The target is the sensor protein CitS from Halalkalibacterium halodurans: AQTHEFSNKLNTISGFLQLGKIDEAVDFIQKERKIQQEWIHFFIERVNDPTVSAVLLGKISQAQELGIDVDIDPSSQLLTPLQERQQELLVTMIGNLLENAFDALLASGIENKKIYISFTDMGDDFIFEVEDNGPGIPPQLMESIFEEGFSTKEGTHRGFGLALVKKAVHELGGAIFLEEGELGGACFVLTIPKHE

The starting binder is an antibody Fv: VH: EVQLVESGGGLVQPGGSLRLSCAASGFTFSRYAIHWVRQAPGKGLEWVARISWSGGYTRYADSVKGRFTISADTSKNTAYLQMNSLRAEDTAVYYCARGGFRYPLDYWGQGTLVTVSS VL: DIQMTQSPSSLSASVGDRVTITCRASQSIYSYVAWYQQKPGKAPKLLIYAASSLESGVPSRFSGSRSGTDFTLTISSLQPEDFATYYCQQYYSWPLTFGQGTKVEIK

Here is the predicted structure of the unmutated complex.
């Protein structure tokens, strides 16, 4: 999806240039840079780990390609240094939580797709929240959402991502919770102790 | 290529037992679940049971709980449905199908007929 | 349990006709609906998933739609090979449940 969207953007630029519409090509490039620059600026100020920043930026770009509106709580911060293992597993967990939200929103057929992200390091734990406005999780499916091995029908995105998240957070001494969100969908909360 | 092949159907008396097999190939089993769906003669489709390949997690329809057991042998790429205390209303063609968590039943076997009659 | 109420139970149509089959869920299931085609003596075949997504290899004359808890399968121009029984099915929550089926017959 991201490769296809990138190719479309290159074709648009090439089309403008082939038609001699140089100002339009420049305007298109500058618009794309501004959007990415706004997110980069946010992460430079709020996230001290470049690997976590890269995962979040990549997933936000992917969400845009999928027509999903992403909001990040403006008070979010991750300035406390991560241990190497914390960084490795946190990147995996964030990626899988966001992929789970993408899959739920795409399969549901909801028109106005939204994801809300928040994170903080202002207590004894790192806390990450990922909420969507999708179908949510009925009580009788609670055990099923952590089962390994399920693929989505739309592609290679896999339902076992939440099983991996549960494993990873447990390794860090933390926990994953499903909470009732303001958007009406699923709200997953990770808590990870800063020190073991 | 995804293939599902049922076997083990036949004639059995009420109260008897029968074990159905679903031989699977052509996909990564750990990414899917196997379901059993049955169809009584001239009737519609009724979901019976499912097993999560990777987790051994099972679910059953209320009509078969306590009497049927679904299982899988990953070394043989085969799922099983052990049917005990069979009743006349269990008479049906039994299909196995591939599915998963909020995933449609996208491939089906040819079915195997189970007849429960005295 | 989520009930899927399918209508009509049968219909007669001619080759070339537009055919519409409906299915109502007893609660919100979002778009977790599949449609299956079953010919006599054969296993069901997936046509539509996620209410409106066409399964690979299924002819484009088949389409699905959703309005709230009402779901529709449409065959835009009926062909001889489309005479079959059609089932809707929800896969939102356990137990999985099917509509009772719609038999499409030659007029």
């Amino acid at each position: 999806a991201q490769t296809h969207e990138f190719s479309n953007k290159l074709n648009t630029i090439s089309g403008f240039l082939q038609l001699g519409k140089i100002d339009e090509a420049v305007d298109f490039i500058q618009k794309e840079r501004k959007i990415q620059q706004e997110w980069i600026h946010f992460f430079i100020e709020r996230v001290n780990d470049p690997t976590v920043s890269a995962v979040l930026l990549g997933k936000i770009s992917q969400a845009q390609e999928l027509g999903i509106d992403v909001d990040i709580d403006p008070s979010s911060q991750l300035l406390t240094p991560l241990q190497e293992r914390q960084q490795e597993l946190l990147v995996t967990m964030i990626g899988n939580l966001l992929e789970n939200a993408f899959d739920a929103l795409l399969a549901s057929g909801i028109e106005n797709k939204k994801i809300y992200i928040s994170f903080t390091d202002m207590g004894d734990d790192f806390i990450f929240e990922v909420e969507d406005n999708g179908p949510g999780i009925p009580p009788q499916l609670m055990e099923s959402i952590f089962e390994e091995g399920f693929s989505t029908k739309e592609g290679t995105h896999r339902g076992f991502g939440l099983a991996l998240v549960k494993k990873a957070v447990h390794e860090l001494g933390g926990a994953i919770f499903l909470e009732e969100g303001e958007l009406g969908g699923a709200c997953f909360v990770l808590t990870i102790p800063k020190h073991e | 290529e995804v293939q599902l092949v049922e076997s083990g159907g036949g004639l059995v008396q009420p109260g008897g037992s029968l074990r159905l097999s679903c031989a699977a190939s052509g996909f990564t089993f750990s990414r899917y679940a196997i379901h059993w769906v049955r169809q009584a003669p001239g009737k519609g489709l009724e979901w019976v049971a499912r097993i999560s390949w990777s987790g051994g997690y099972t679910r059953y329809a209320d009509s078969v709980k306590g009497r049927f057991t679904i299982s899988a042998d990953t070394s043989k790429n085969t799922a099983y449905l052990q049917m005990n205390s069979l009743r006349a209303e269990d008479t049906a063609v039994y299909y196995c199908a591939r599915g998963g968590f909020r995933y449609p039943l996208d491939y089906w076997g040819q079915g195997t007929l189970v007849t429960v009659s005295s | 349990d989520i009930q899927m109420t399918q209508s009509p139970s049968s219909l007669s149509a001619s080759v070339g006709d537009r055919v519409t089959i409906t299915c109502r869920a007893s609660q919100s299931i979002y778009s977790y609906v599949a449609w299956y085609q079953q010919k006599p003596g054969k296993a069901p075949k997936l046509l539509i998933y996620a209410a409106s997504s066409l399964e690979s290899g299924v002819p484009s004359r088949f389409s699905g739609s959703r309005s709230g808890t009402d779901f529709t399968l449409t065959i835009s121009s009926l062909q001889p090979e489309d005479f079959a029984t059609y089932y809707c099915q929800q896969y939102y929550s356990w137990p999985l449940t099917f509509g009772q089926g719609t038999k499409v017959e030659i007029k």

The site consists mostly of strands and loops. It mixes acidic target residues, including Asp71, Asp73, Glu129 and Glu182, with Tyr116, Phe119, Met122 and Ile127. Numbering is sequential along each chain. All structures and binding effects here are predicted; none is measured. Each step mutates the template, the best design so far.

Any binding penalty from heavy-chain Arg50 to Trp with light-chain Tyr32 to Ala? None is predicted, and no bonus either. One mutation trades a charge for an aromatic ring and the other removes a ring, but neither this variant nor the start docks reliably, so there are no contacts to compare.

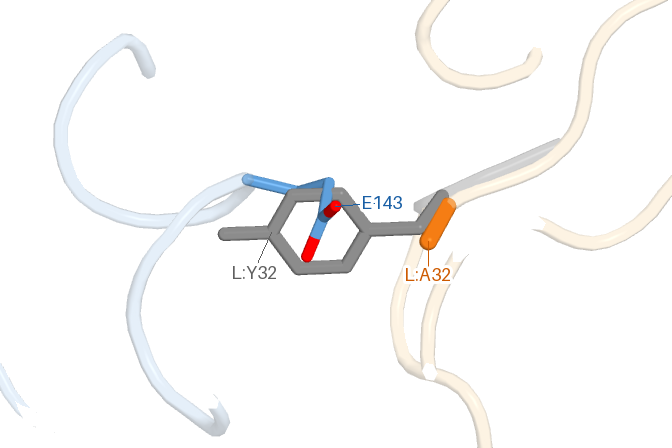
Light-chain Tyr32 to Ala near target Glu143, overlaid on the new pose, with the old side chain gray, the new orange and the target blue. Dashes in these pictures mark polar contacts in a single prediction; some don't hold up in repeat predictions, and the text doesn't count them.

True or false: heavy-chain Arg31 to Asn and Leu105 to Met, with light-chain Glu55 to Gln, strengthen binding. False; predicted binding is equally poor. Removing two charges and exchanging a hydrophobic side chain leaves the placement uncertain.

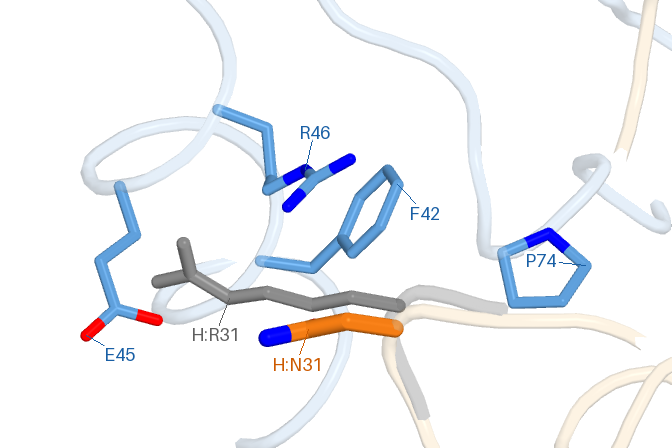
Heavy-chain Arg31 to Asn, overlaid near target Phe42, Glu45, Arg46 and Pro74.

What is the effect of heavy-chain Arg31 to Asn and Ile34 to Met, with light-chain Glu55 to Gln? Neutral: modelled binding stays poor, again without a dependable interface to interpret.

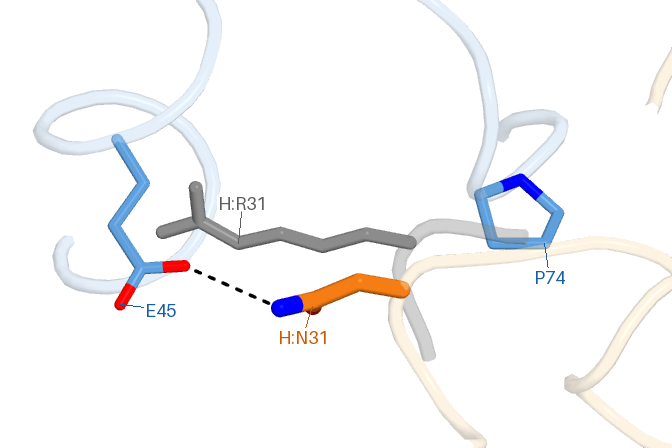
Heavy-chain Arg31 to Asn, overlaid near target Glu45 and Pro74.

Any penalty from heavy-chain Arg31 to Ser with light-chain Glu55 to Gln? Neither penalty nor bonus is predicted. This variant also fails to settle on the target, and the start remains the template.

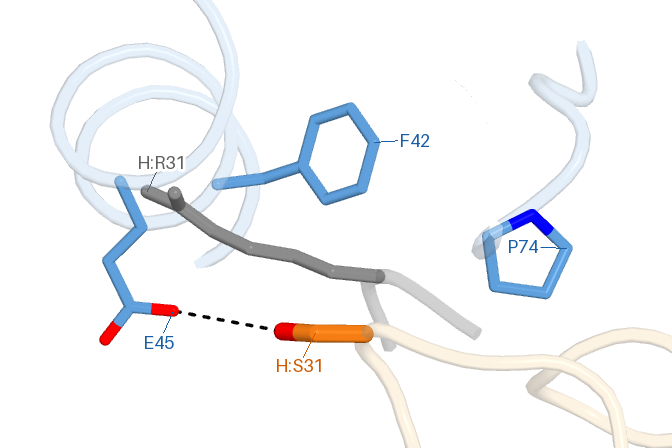
Heavy-chain Arg31 to Ser, overlaid near target Phe42, Glu45 and Pro74.

True or false: heavy-chain Arg31 to Asn and Ser54 to Arg strengthen binding. True, predicted binding improves, and a credible pose appears. In CDR-H1, Asn31 hydrogen-bonds to target Glu45 and makes a backbone hydrogen bond with target Arg46. In CDR-H2, Arg54 rests against target Trp39 and Asp71. Asn31 has not helped in earlier combinations, which suggests a role for Arg54 or the pairing. Both enter the template.

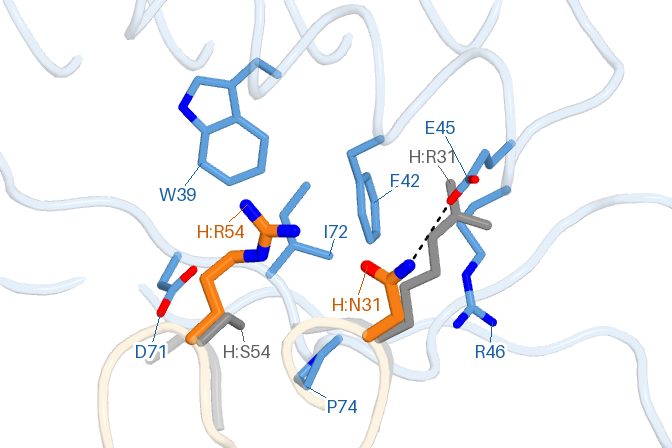
Heavy-chain Arg31 to Asn and Ser54 to Arg, overlaid near target Trp39, Glu45, Arg46 and Asp71.

How do heavy-chain Ala33 to His and Arg54 to Ser, with light-chain Glu55 to Gln, affect binding? Very favourably: the predicted gain is large. Where Ala33 has no lasting contact, His33 lies against target Asp73 and hydrogen-bonds to it, a natural pairing of imidazole and carboxylate. Ser54 gives up target Trp39 and Asp71 for Pro74, while light-chain position 55 makes no steady contact either way.

Heavy-chain Arg50 also leaves target Asp73 and Tyr116 for a salt bridge with Glu182. Heavy-chain Tyr57 meets that glutamate too, and heavy-chain Arg59 hydrogen-bonds to the target's Glu180 backbone. This rearrangement plausibly contributes, though no single mutation can be credited. All three join the template.

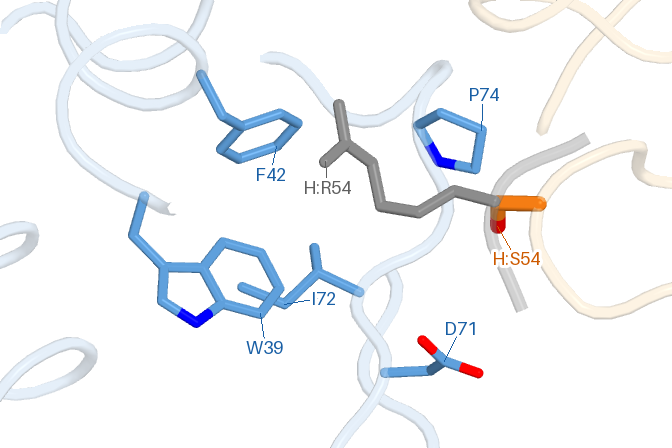
Heavy-chain Arg54 to Ser near target Trp39, Asp71 and Pro74.

Any penalty from heavy-chain His33 to Ala and Ser52 to Tyr? Yes, a large predicted penalty, with no reliable pose left. In the template, both residues hydrogen-bond to target Asp73, and Ser52 also bonds to target Tyr116. Alanine has no side-chain donor, and tyrosine may be too bulky for serine's place; either could be responsible.

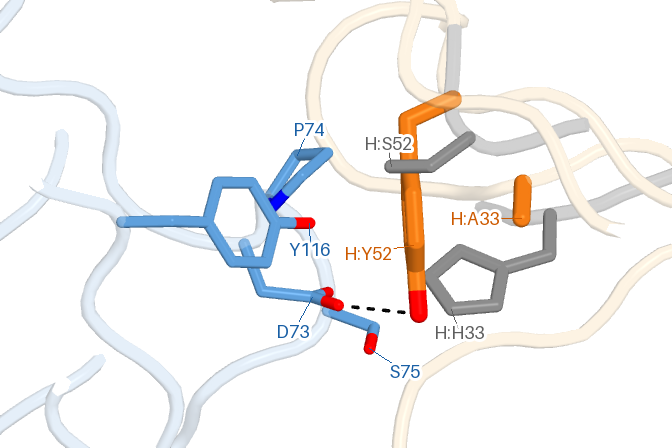
Heavy-chain His33 to Ala and Ser52 to Tyr near target Asp73, Pro74, Ser75 and Tyr116.

True or false: heavy-chain His33 to Ala, with light-chain Ser31 to Lys and Gln55 to Glu, strengthens binding. False; predicted binding is far weaker and docking becomes uncertain. Besides the histidine, this removes a serine that nestles against target Asp124 and hydrogen-bonds to its backbone. Lysine complements that acidic loop in charge but may be too long for the fit. Gln55 has no regular contact to lose.

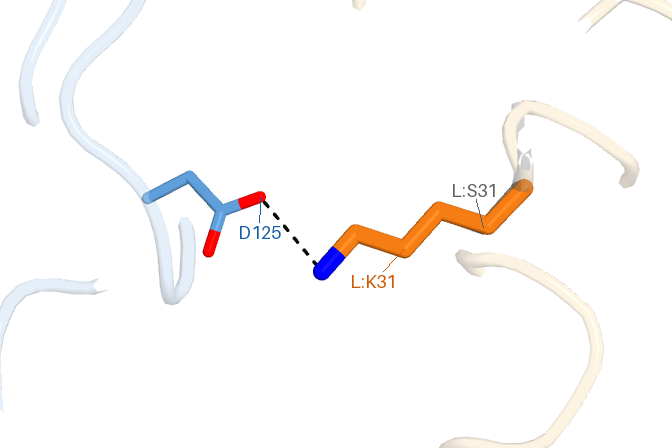
Light-chain Ser31 to Lys, overlaid near target Asp125.

What is the effect of heavy-chain Ser54 to Ile and Phe101 to Thr, with light-chain Tyr30 to His and Ser31 to Asn? Probably unfavourable: computed binding seems to suffer. In CDR-H3, Phe101 spreads across target Ser118, Phe119, Thr120, Ile127 and Glu129. Threonine keeps the backbone hydrogen bond with target Ser75 and adds a bond to Asp73, but forfeits that packing.

Heavy-chain Ile54 adds contact with target Asp71. Light-chain His30 bonds to target Asp125 but loses tyrosine's contact with Thr191, while light-chain Asn31 gains a bond to target Asp124. Heavy-chain Arg50 and Tyr57 release target Glu182, which takes backbone bonds instead. The new hydrogen bonds apparently do not repay the lost packing and salt bridge.

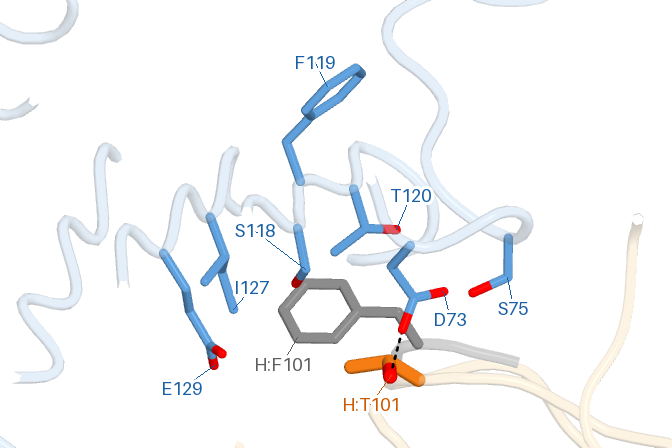
Heavy-chain Phe101 to Thr near target Asp73, Ser75, Phe119 and Ile127.

Any penalty from heavy-chain His33 to Ala, Tyr103 to His and Leu105 to Phe? Probably, according to the prediction. Ala33 loses target Asp73, His103 loses tyrosine's contact with target Met122, and position 105 stays unengaged. The pose shifts, and heavy-chain contacts with target Pro74 and Glu182 go too, perhaps because two supports are removed together.

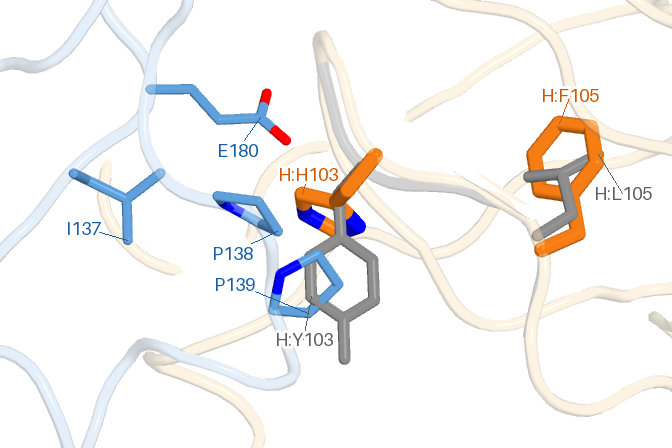
Heavy-chain Tyr103 to His and Leu105 to Phe, overlaid near target Ile137, Pro138, Pro139 and Glu180.

True or false: heavy-chain His33 to Ala, Tyr103 to Trp and Leu105 to Phe strengthen binding. False; modelled binding gets much weaker. The residues holding target Asp73 and Met122 both change, and without a trustworthy pose the contacts cannot apportion the damage.

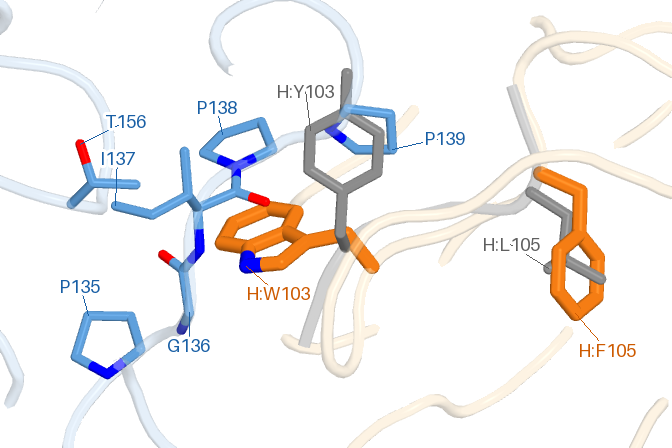
Heavy-chain Tyr103 to Trp and Leu105 to Phe, overlaid near target Pro135, Ile137, Pro139 and Thr156.

How do heavy-chain Trp53 to Pro, Tyr103 to Trp and Leu105 to Phe, with light-chain Tyr91 to His, affect binding? Favourably: predicted binding improves. The larger ring of Trp103 keeps target Met122 and also reaches Ser75. Light-chain His91 grazes target Met122, which the tyrosine does not steadily touch. Heavy-chain positions 53 and 105 have no lasting contact before or after.

Trp103 and Phe105 also appear in the previous step, so the contrast points to the value of keeping heavy-chain His33, although Pro53 and His91 could matter too. All four mutations enter the template.

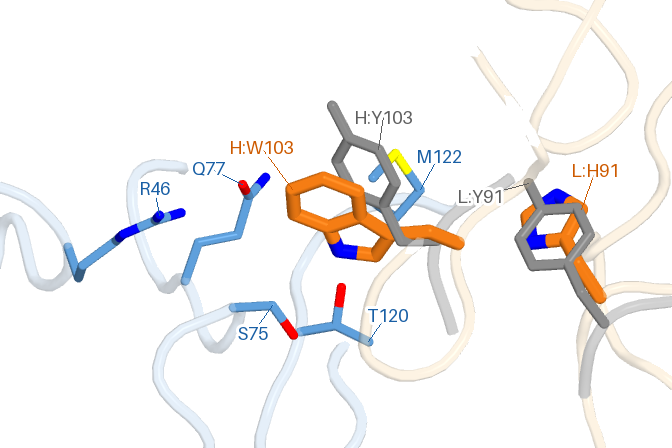
Heavy-chain Tyr103 to Trp and light-chain Tyr91 to His near target Ser75, Gln77, Thr120 and Met122.

Any penalty from heavy-chain Gly55 to His? None is expected, and no bonus either. Glycine only brushes target Asp71, whereas histidine hydrogen-bonds to it and lies against both it and target Tyr116. Heavy-chain Trp103 trades target Ser75 for Gln77, and light-chain Ala50 meets target Met122. The contacts do not explain why nothing is gained, and the template keeps glycine.

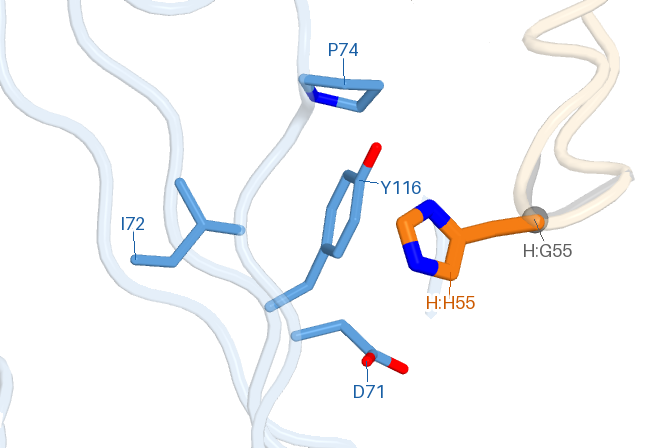
Heavy-chain Gly55 to His near target Asp71, Ile72, Pro74 and Tyr116.

True or false: heavy-chain Phe101 to Gln with light-chain Ser31 to Tyr strengthens binding. False; predicted binding falls sharply, and no convincing pose remains. Glutamine, like threonine, is probably a poor substitute for a flat ring against target Phe119 and Ile127. Tyrosine may also crowd target Asp124, where serine fits, so the blame cannot be separated.

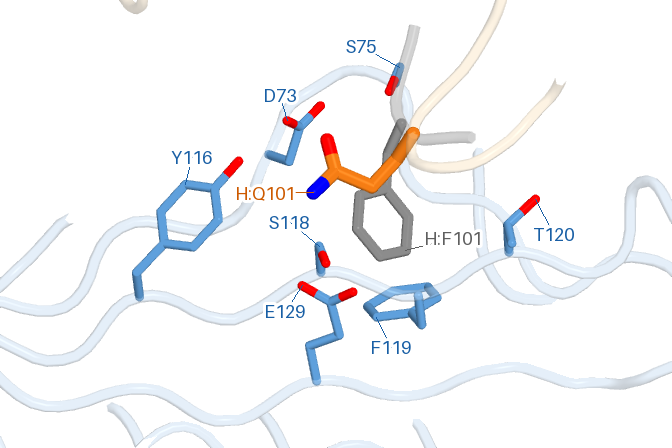
Heavy-chain Phe101 to Gln near target Ser118, Phe119, Thr120 and Glu129.

What is the effect of heavy-chain Asn31 to Asp and Gly55 to His? Neutral: computed binding is essentially unaltered. Either residue at position 31 only skims target Arg46, Pro74 and Ser75, which may be why the charge matters little. His55 again leans on target Asp71 and Tyr116. Light-chain Ala50 gains target Met122 and light-chain Arg66 forms a salt bridge with target Asp124, while heavy-chain Ser54 loses target Pro74. Neither mutation is kept.

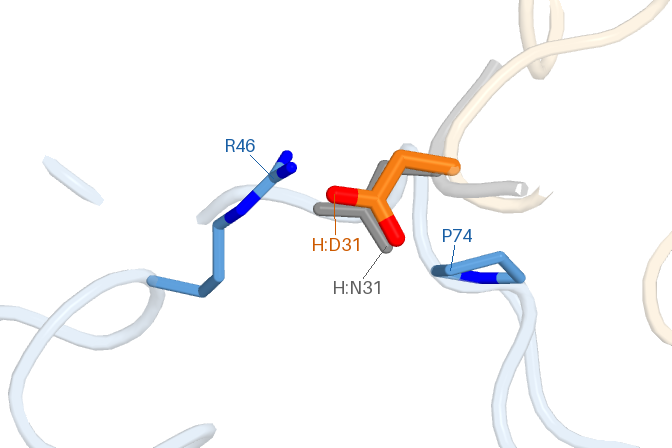
Heavy-chain Asn31 to Asp near target Arg46 and Pro74.

The best design, predicted to bind far better than the start, carries heavy-chain Asn31, His33, Pro53, Trp103 and Phe105, with light-chain Gln55 and His91: VH: EVQLVESGGGLVQPGGSLRLSCAASGFTFSNYHIHWVRQAPGKGLEWVARISPSGGYTRYADSVKGRFTISADTSKNTAYLQMNSLRAEDTAVYYCARGGFRWPFDYWGQGTLVTVSS VL: DIQMTQSPSSLSASVGDRVTITCRASQSIYSYVAWYQQKPGKAPKLLIYAASSLQSGVPSRFSGSRSGTDFTLTISSLQPEDFATYYCQQHYSWPLTFGQGTKVEIK

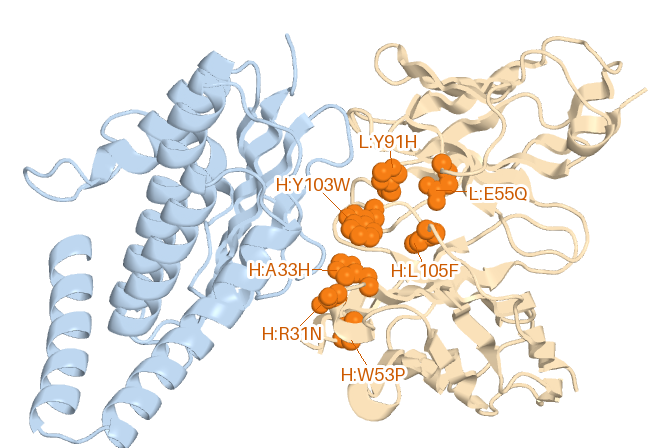
The final complex, with the target pale blue, the binder pale orange and side chains that differ from the start as orange spheres.

Against CitS, the predictions favour an aromatic centre ringed by partners for the target's acids. Heavy-chain Phe101 covers the target surface around Phe119 and Ile127, while heavy-chain Trp103 and Pro104 and light-chain Tyr49 surround target Met122. Light-chain Tyr30, Tyr32 and Tyr92 extend the packing around target Ile127 and Thr191.

They also favour compact hydrogen-bond donors: heavy-chain His33 and probably Ser52 for target Asp73, and light-chain Ser31 for the target's Asp124 backbone. Positive charge comes from heavy-chain Arg50 and Arg59 at target Glu182, and heavy-chain Arg102 at target Glu129 and Glu179.

The mutations to avoid, all judged in combinations, are heavy-chain His33 to Ala, polar replacements for heavy-chain Phe101, and larger side chains at heavy-chain 52 or light-chain 31. Extra contact from histidine at heavy-chain 55 brings no predicted benefit.